# Variants of a minibinder against leucine-responsive regulatory protein

The target was leucine-responsive regulatory protein, a bacterial transcription regulator. Its site combined a strand, offering backbone hydrogen bonds, with a helical surface of mixed nonpolar and polar side chains.

Target sequence: MRTLDETDLRILRAMQSDGALSVTEIAERAGISQSPCSRRIASLQNDGIIKGKRTMLDRRKLGFDTLVIVRIKLVSHEAENLEKFKQAVRKIPEIQIALLVLGDFDFYLRMIVEDIEHYQRLLQDQLVTLPGVREMQSSVILEVVKDTNALPI

Starting 94-residue binder: SHDKSYDIPIDIEGLQEAKANGDEASLAEFRQFFRIANLALKFVMEMAKLGLTDEEFERRAREHAERMKREEGLTDAEAALMFDLMMKMWDALQ

In silico complex, binder last:
Amino acid sequence: MRTLDETDLRILRAMQSDGALSVTEIAERAGISQSPCSRRIASLQNDGIIKGKRTMLDRRKLGFDTLVIVRIKLVSHEAENLEKFKQAVRKIPEIQIALLVLGDFDFYLRMIVEDIEHYQRLLQDQLVTLPGVREMQSSVILEVVKDTNALPI
Amino acid sequence: SHDKSYDIPIDIEGLQEAKANGDEASLAEFRQFFRIANLALKFVMEMAKLGLTDEEFERRAREHAERMKREEGLTDAEAALMFDLMMKMWDALQ
């Protein structure tokens, strides 16, 4: 693993805070000139520490008002059964996150939908046919208290 | 530090059976429950913006459920269900 110095961390913090910053602006925040900043950014990209950029969209303005947490218990934990379930989940665009977890349930899903009626249609048309589902619990999120992709560096 | 969420009661096995058997009455009840839950959630989220006390919310929720009988054609039982859902969602928000 490559060792990051404090200047590298300043660059990463600046880039996490605002993906639209120019190299000049990043360099200023990192306390270095533009040329060494540019080289450090290229190195961080080549090392895979910087994985890319994504445009952030306002879900409510696009009509995606509702987040649902889905907890799933499977009938069997055999590897083939798990893989069938995973493959089915990967095909559903409304599922943003799917996690295999330890506990009373096997999977934790975070879903984004337009509203509860949209979720009902997904339930009836797609979720009830997911392979091997024994139990499913759905929780509508009423308030998002914190939601960040930022790493605490 | 507890969830700001509302748990939807879903009988997944019953839904799977209703689909397999073509049981339209059960499927219609399933859809109607979610329609009512959607109306309830919309109201709760609008009221949450207003800084209401629990008593003020309950009064408005009761009035709203009664109004939905006229505006959305809810039966007495469905309006009672809607009121129960609104109160549970409100409690979860607090």

At the start, a short binder strand and the following loop paired with the target between S138 and E143, while the binder's first two helices covered target residues from I116 to V128. All structures and outcomes here were computed, and none was measured. Each mutant was made from, and compared with, the best design so far, called the reference.

## 1. M45D

M45D ranked about level with the starting design. In binder helix 2, methionine had rested against target L142, whereas the short, charged aspartate found no lasting partner. That contact appeared dispensable, but the swap brought no advantage and was dropped.

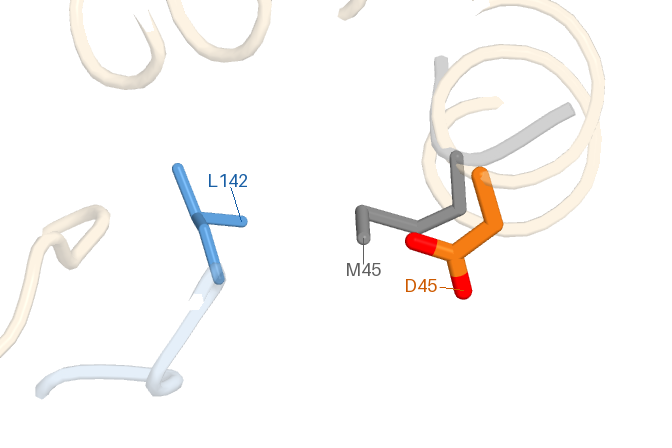
M45D beside target L142, with the old side chain gray, the new one orange and the target blue. Throughout, dashed lines are the polar contacts of just the one model drawn; the text counts only contacts that most of the models share.

## 2. D7E/F30Y

D7E/F30Y was predicted to leave binding much as it was. On the binder strand, D7 had hydrogen-bonded to target S139, which the longer glutamate only grazed. In helix 2, tyrosine lost the phenylalanine's contacts with target Q120 and L123. The contacts did not explain why these losses cost so little, and the reference stayed.

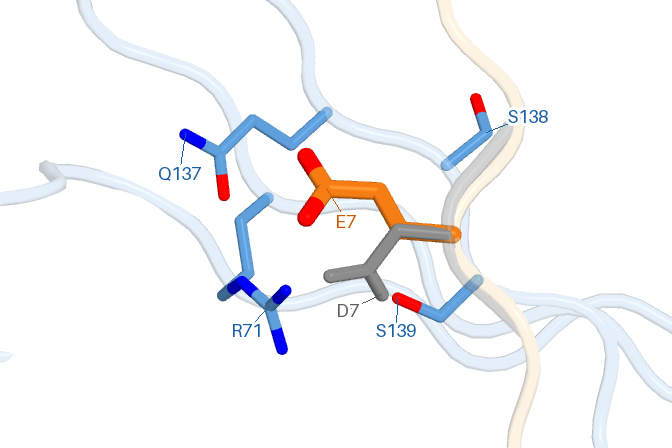
D7E near target R71, Q137, S138 and S139.

## 3. L15V

L15V made no appreciable difference to the ranking and was set aside. Both leucine and the smaller valine reached target V128 from binder helix 1, suggesting that either aliphatic side chain could cover this spot.

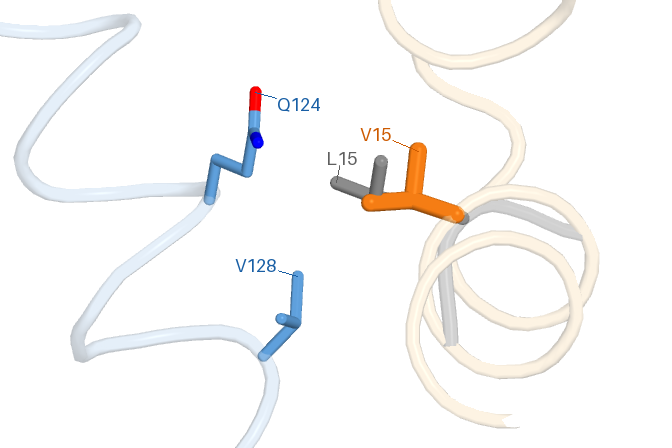
L15V with target Q124 and V128.

## 4. A92G

A92G was expected neither to help nor to hurt, and was not kept. Alanine in binder helix 4 merely brushed target L142, as did glycine, so the missing methyl group had probably contributed little.

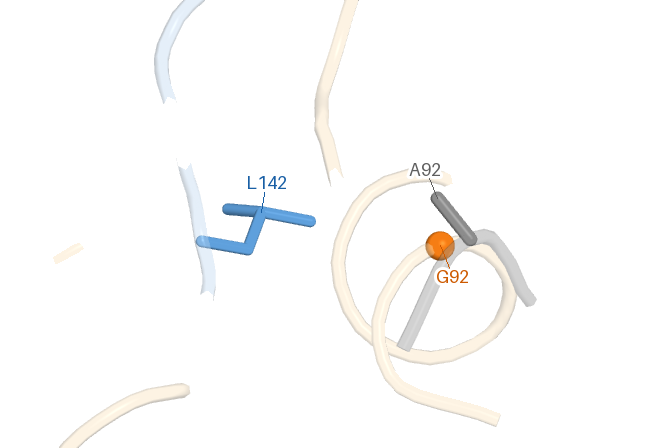
A92G next to target L142.

## 5. I10M/M45Q

The I10M/M45Q mutant ranked alongside the reference without replacing it. In the loop after the binder strand, methionine kept isoleucine's contact with target L123 and also reached M136. Glutamine at 45 let go of target L142, which binder M89 now touched. These changes may have been minor or may have cancelled out.

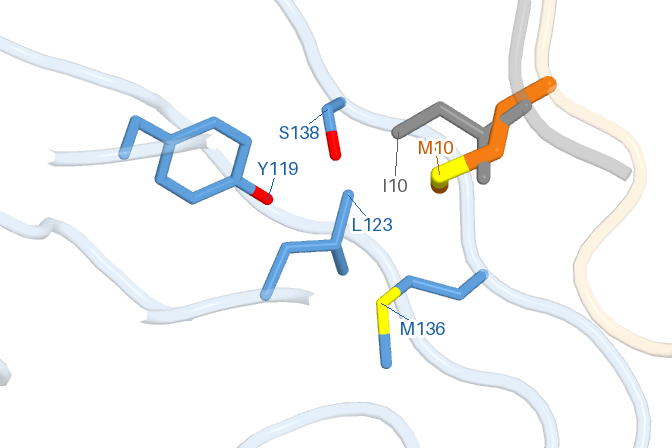
I10M among target Y119, L123, M136 and S138.

## 6. F34V/L41I

F34V/L41I ranked far worse and was discarded. From binder helix 2, F34 had lain against target I116, Y119 and Q120, and L41 against I116. The mutant could not be placed reliably on the target, so its contacts were unknown. Loss of the aromatic ring was a plausible cause, as was putting two β-branched residues into a helix, but neither swap could be blamed alone.

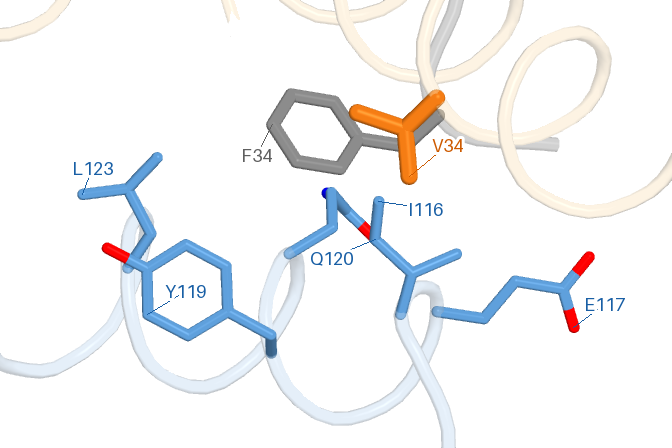
F34V with target I116, E117, Y119, Q120 and L123.

## 7. F34H/A37L

Predicted binding was essentially unchanged by F34H/A37L, and the reference stood. Histidine kept a ring against target I116 and Q120 but lost Y119, while leucine at 37 touched I116 as alanine had. Binder N38 also lost its hydrogen bond to target E117. The larger leucine might have offset the smaller ring, although it was not tested separately.

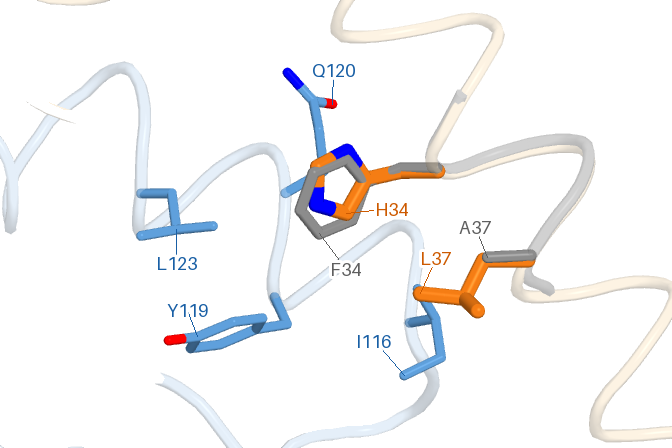
F34H/A37L facing target I116, Y119, Q120 and L123.

## 8. I12F

I12F was predicted to improve binding, and this mutant became the reference. Isoleucine in binder helix 1 had touched target V128 and M136. Phenylalanine kept both and extended to L123 and V133, so its broad ring probably filled this hydrophobic patch more completely. Elsewhere, binder Q16 settled against target V128, and binder L27 against target Q124.

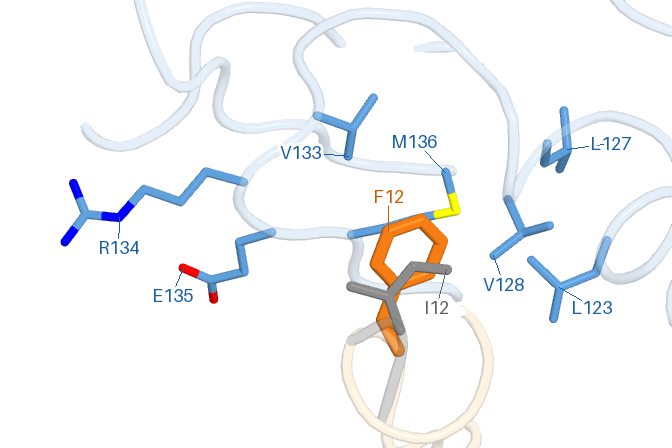
I12F amid target residues including L123, V128, V133 and M136.

## 9. S5Q/F30L

S5Q/F30L ranked about the same as the new reference and was not retained. Serine had only skimmed the target strand, whereas glutamine leaned on target S139. Leucine at 30 kept target Q120 but lost L123. Other contacts slipped too, including that of binder F12 with target L123, perhaps cancelling any gain along the strand.

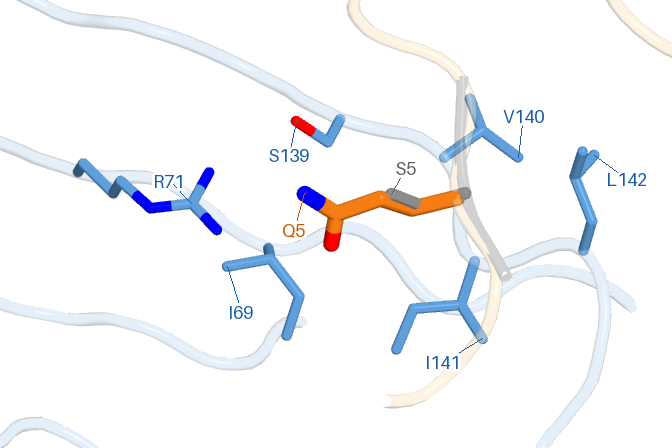
S5Q alongside target I69, R71 and S139 through L142.

## 10. I10Y/Q16R

I10Y/Q16R ranked better, and both swaps joined F12 in the reference. Tyrosine preserved the binder loop's contact with target L123 while adding packing and a hydrogen bond at S138. A ring with a polar tip seemed well matched to this mixed surface. In helix 1, arginine still lay against target V128 but hydrogen-bonded to the backbone of V133, where glutamine had used that of V128.

Binder helix 2 also gained contacts with target D115 through E117, while binder K19 lost its hydrogen bond to target Q124. The benefit could not be assigned to either swap individually.

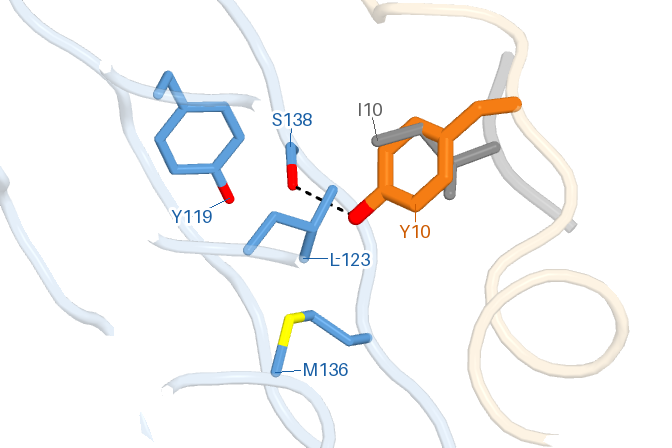
I10Y with target Y119, L123, M136 and S138.

## 11. M86E

M86E had no clear effect on predicted binding and was left behind. Neither side chain at this position in binder helix 4 engaged the target consistently, which probably explained why the added charge was tolerated.

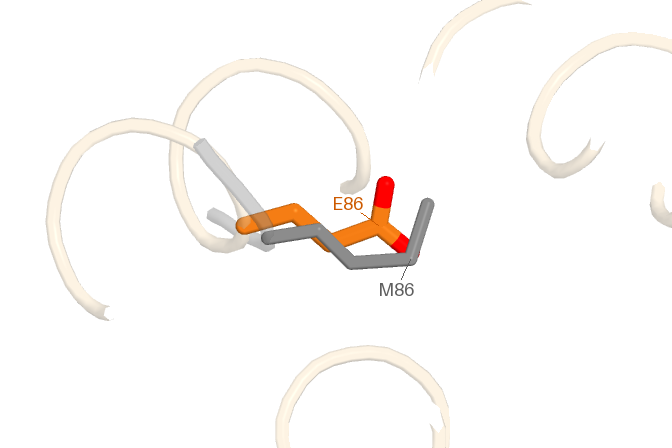
M86E, with no target residue near enough to be shown.

## 12. R31K

With R31K, the ranking hardly moved and the reference remained. Lysine in binder helix 2 lay against target Q120 just as arginine had, suggesting that this contact did not require a guanidinium group.

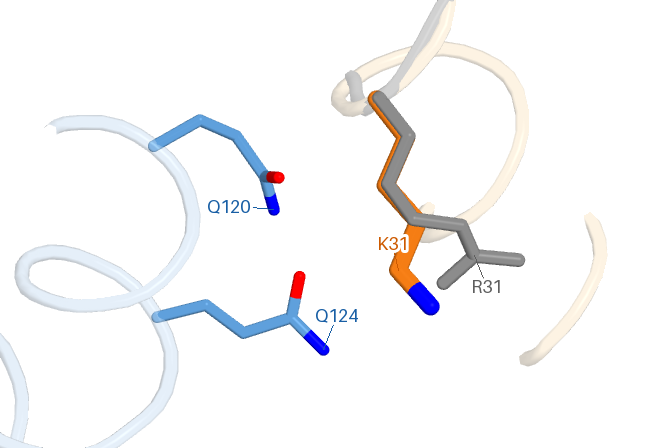
R31K near target Q120 and Q124.

## 13. F34H

F34H on its own was expected to hurt, so phenylalanine stayed. In this reference, binder F34 touched target I116, Q120 and L123. Histidine lost L123, and although binder F30 picked up target Q120 and L123, the smaller, more polar ring apparently covered the patch less well. The same swap had been tolerated in mutant 7, where A37L or the different residues at binder positions 10, 12 and 16 may have masked its cost.

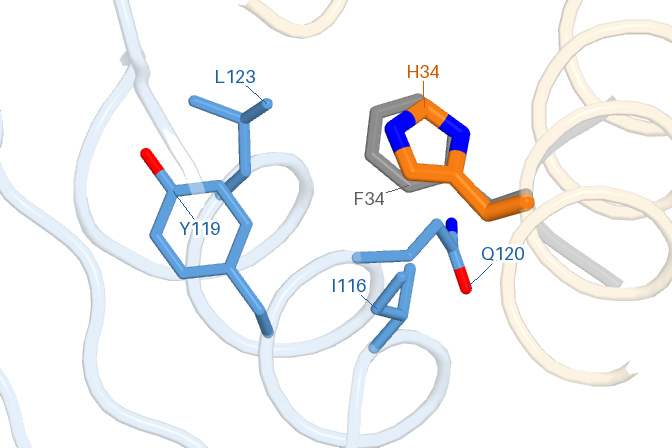
F34H opposite target I116, Y119, Q120 and L123.

## 14. K4N/Y6R

K4N/Y6R was predicted to impair binding and was rejected. Binder K4 had formed backbone hydrogen bonds with target L142 and E143, plus a salt bridge to E143. Binder Y6 had paired with the backbone of target V140 and covered V140 and L142. Asparagine held no stable contact, and arginine only brushed target S139. Side chains thus seemed to support the backbone pairing, though the share of each swap was unresolved.

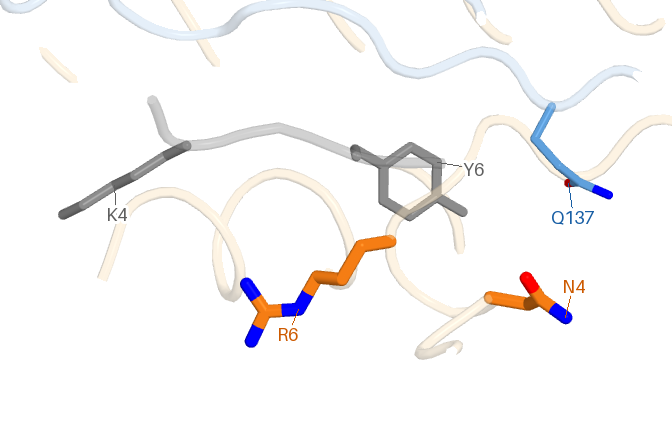
K4N/Y6R near target Q137, with the old binder superimposed on the new pose.

## 15. L41H

L41H ranked better and was carried forward. Leucine in binder helix 2 had touched target I116, while histidine spanned I116 and V140. Neighbouring binder K42 gained a salt bridge to target D115, although binder A37 lost contact with target I116. The flat imidazole may have fitted better between the target's helix and strand, and the new charge pair may also have contributed.

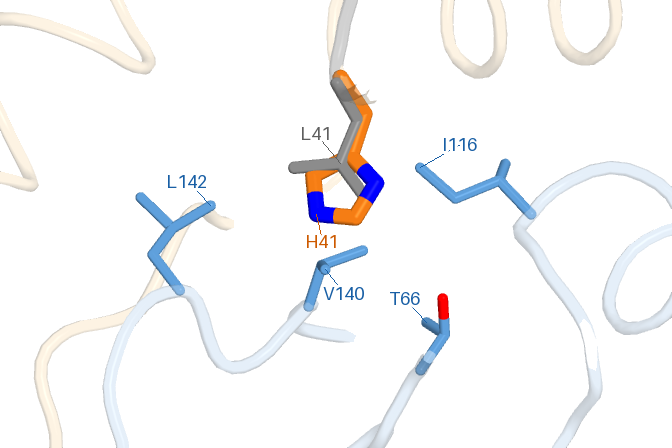
L41H among target T66, I116, V140 and L142.

## What the target wanted from a binder

The best design was I10Y/I12F/Q16R/L41H, which ranked far better than the start and had a confidently predicted interface.

Final sequence: SHDKSYDIPYDFEGLREAKANGDEASLAEFRQFFRIANLAHKFVMEMAKLGLTDEEFERRAREHAERMKREEGLTDAEAALMFDLMMKMWDALQ

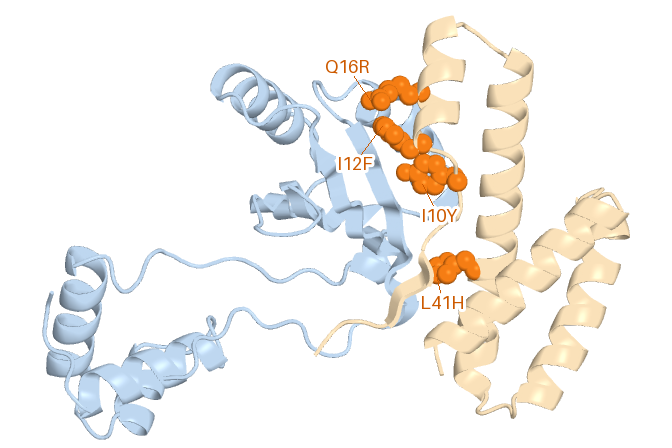
The final complex, with the target pale blue, the binder pale orange and the I10Y/I12F/Q16R/L41H side chains as orange spheres.

The predictions favored a binder paired along the target strand, with binder K4 meeting the charge of target E143 and binder Y6 covering target L142. They also favored phenylalanines on the nonpolar patches: binder F12 against target V128, V133 and M136, and binder F34 against target I116 and L123. Binder Y10 and R16, preferred as a pair, supplied hydrogen bonds to target S138 and the V133 backbone. At binder position 41, histidine bridging target I116 and V140 outranked leucine.

The changes to avoid were replacing binder K4 and Y6 with asparagine and arginine, putting β-branched residues at both 34 and 41, and introducing F34H alone. The swaps tried at binder positions 5, 7, 15, 30, 31, 45, 86 and 92, some only in pairs, made little difference to predicted binding.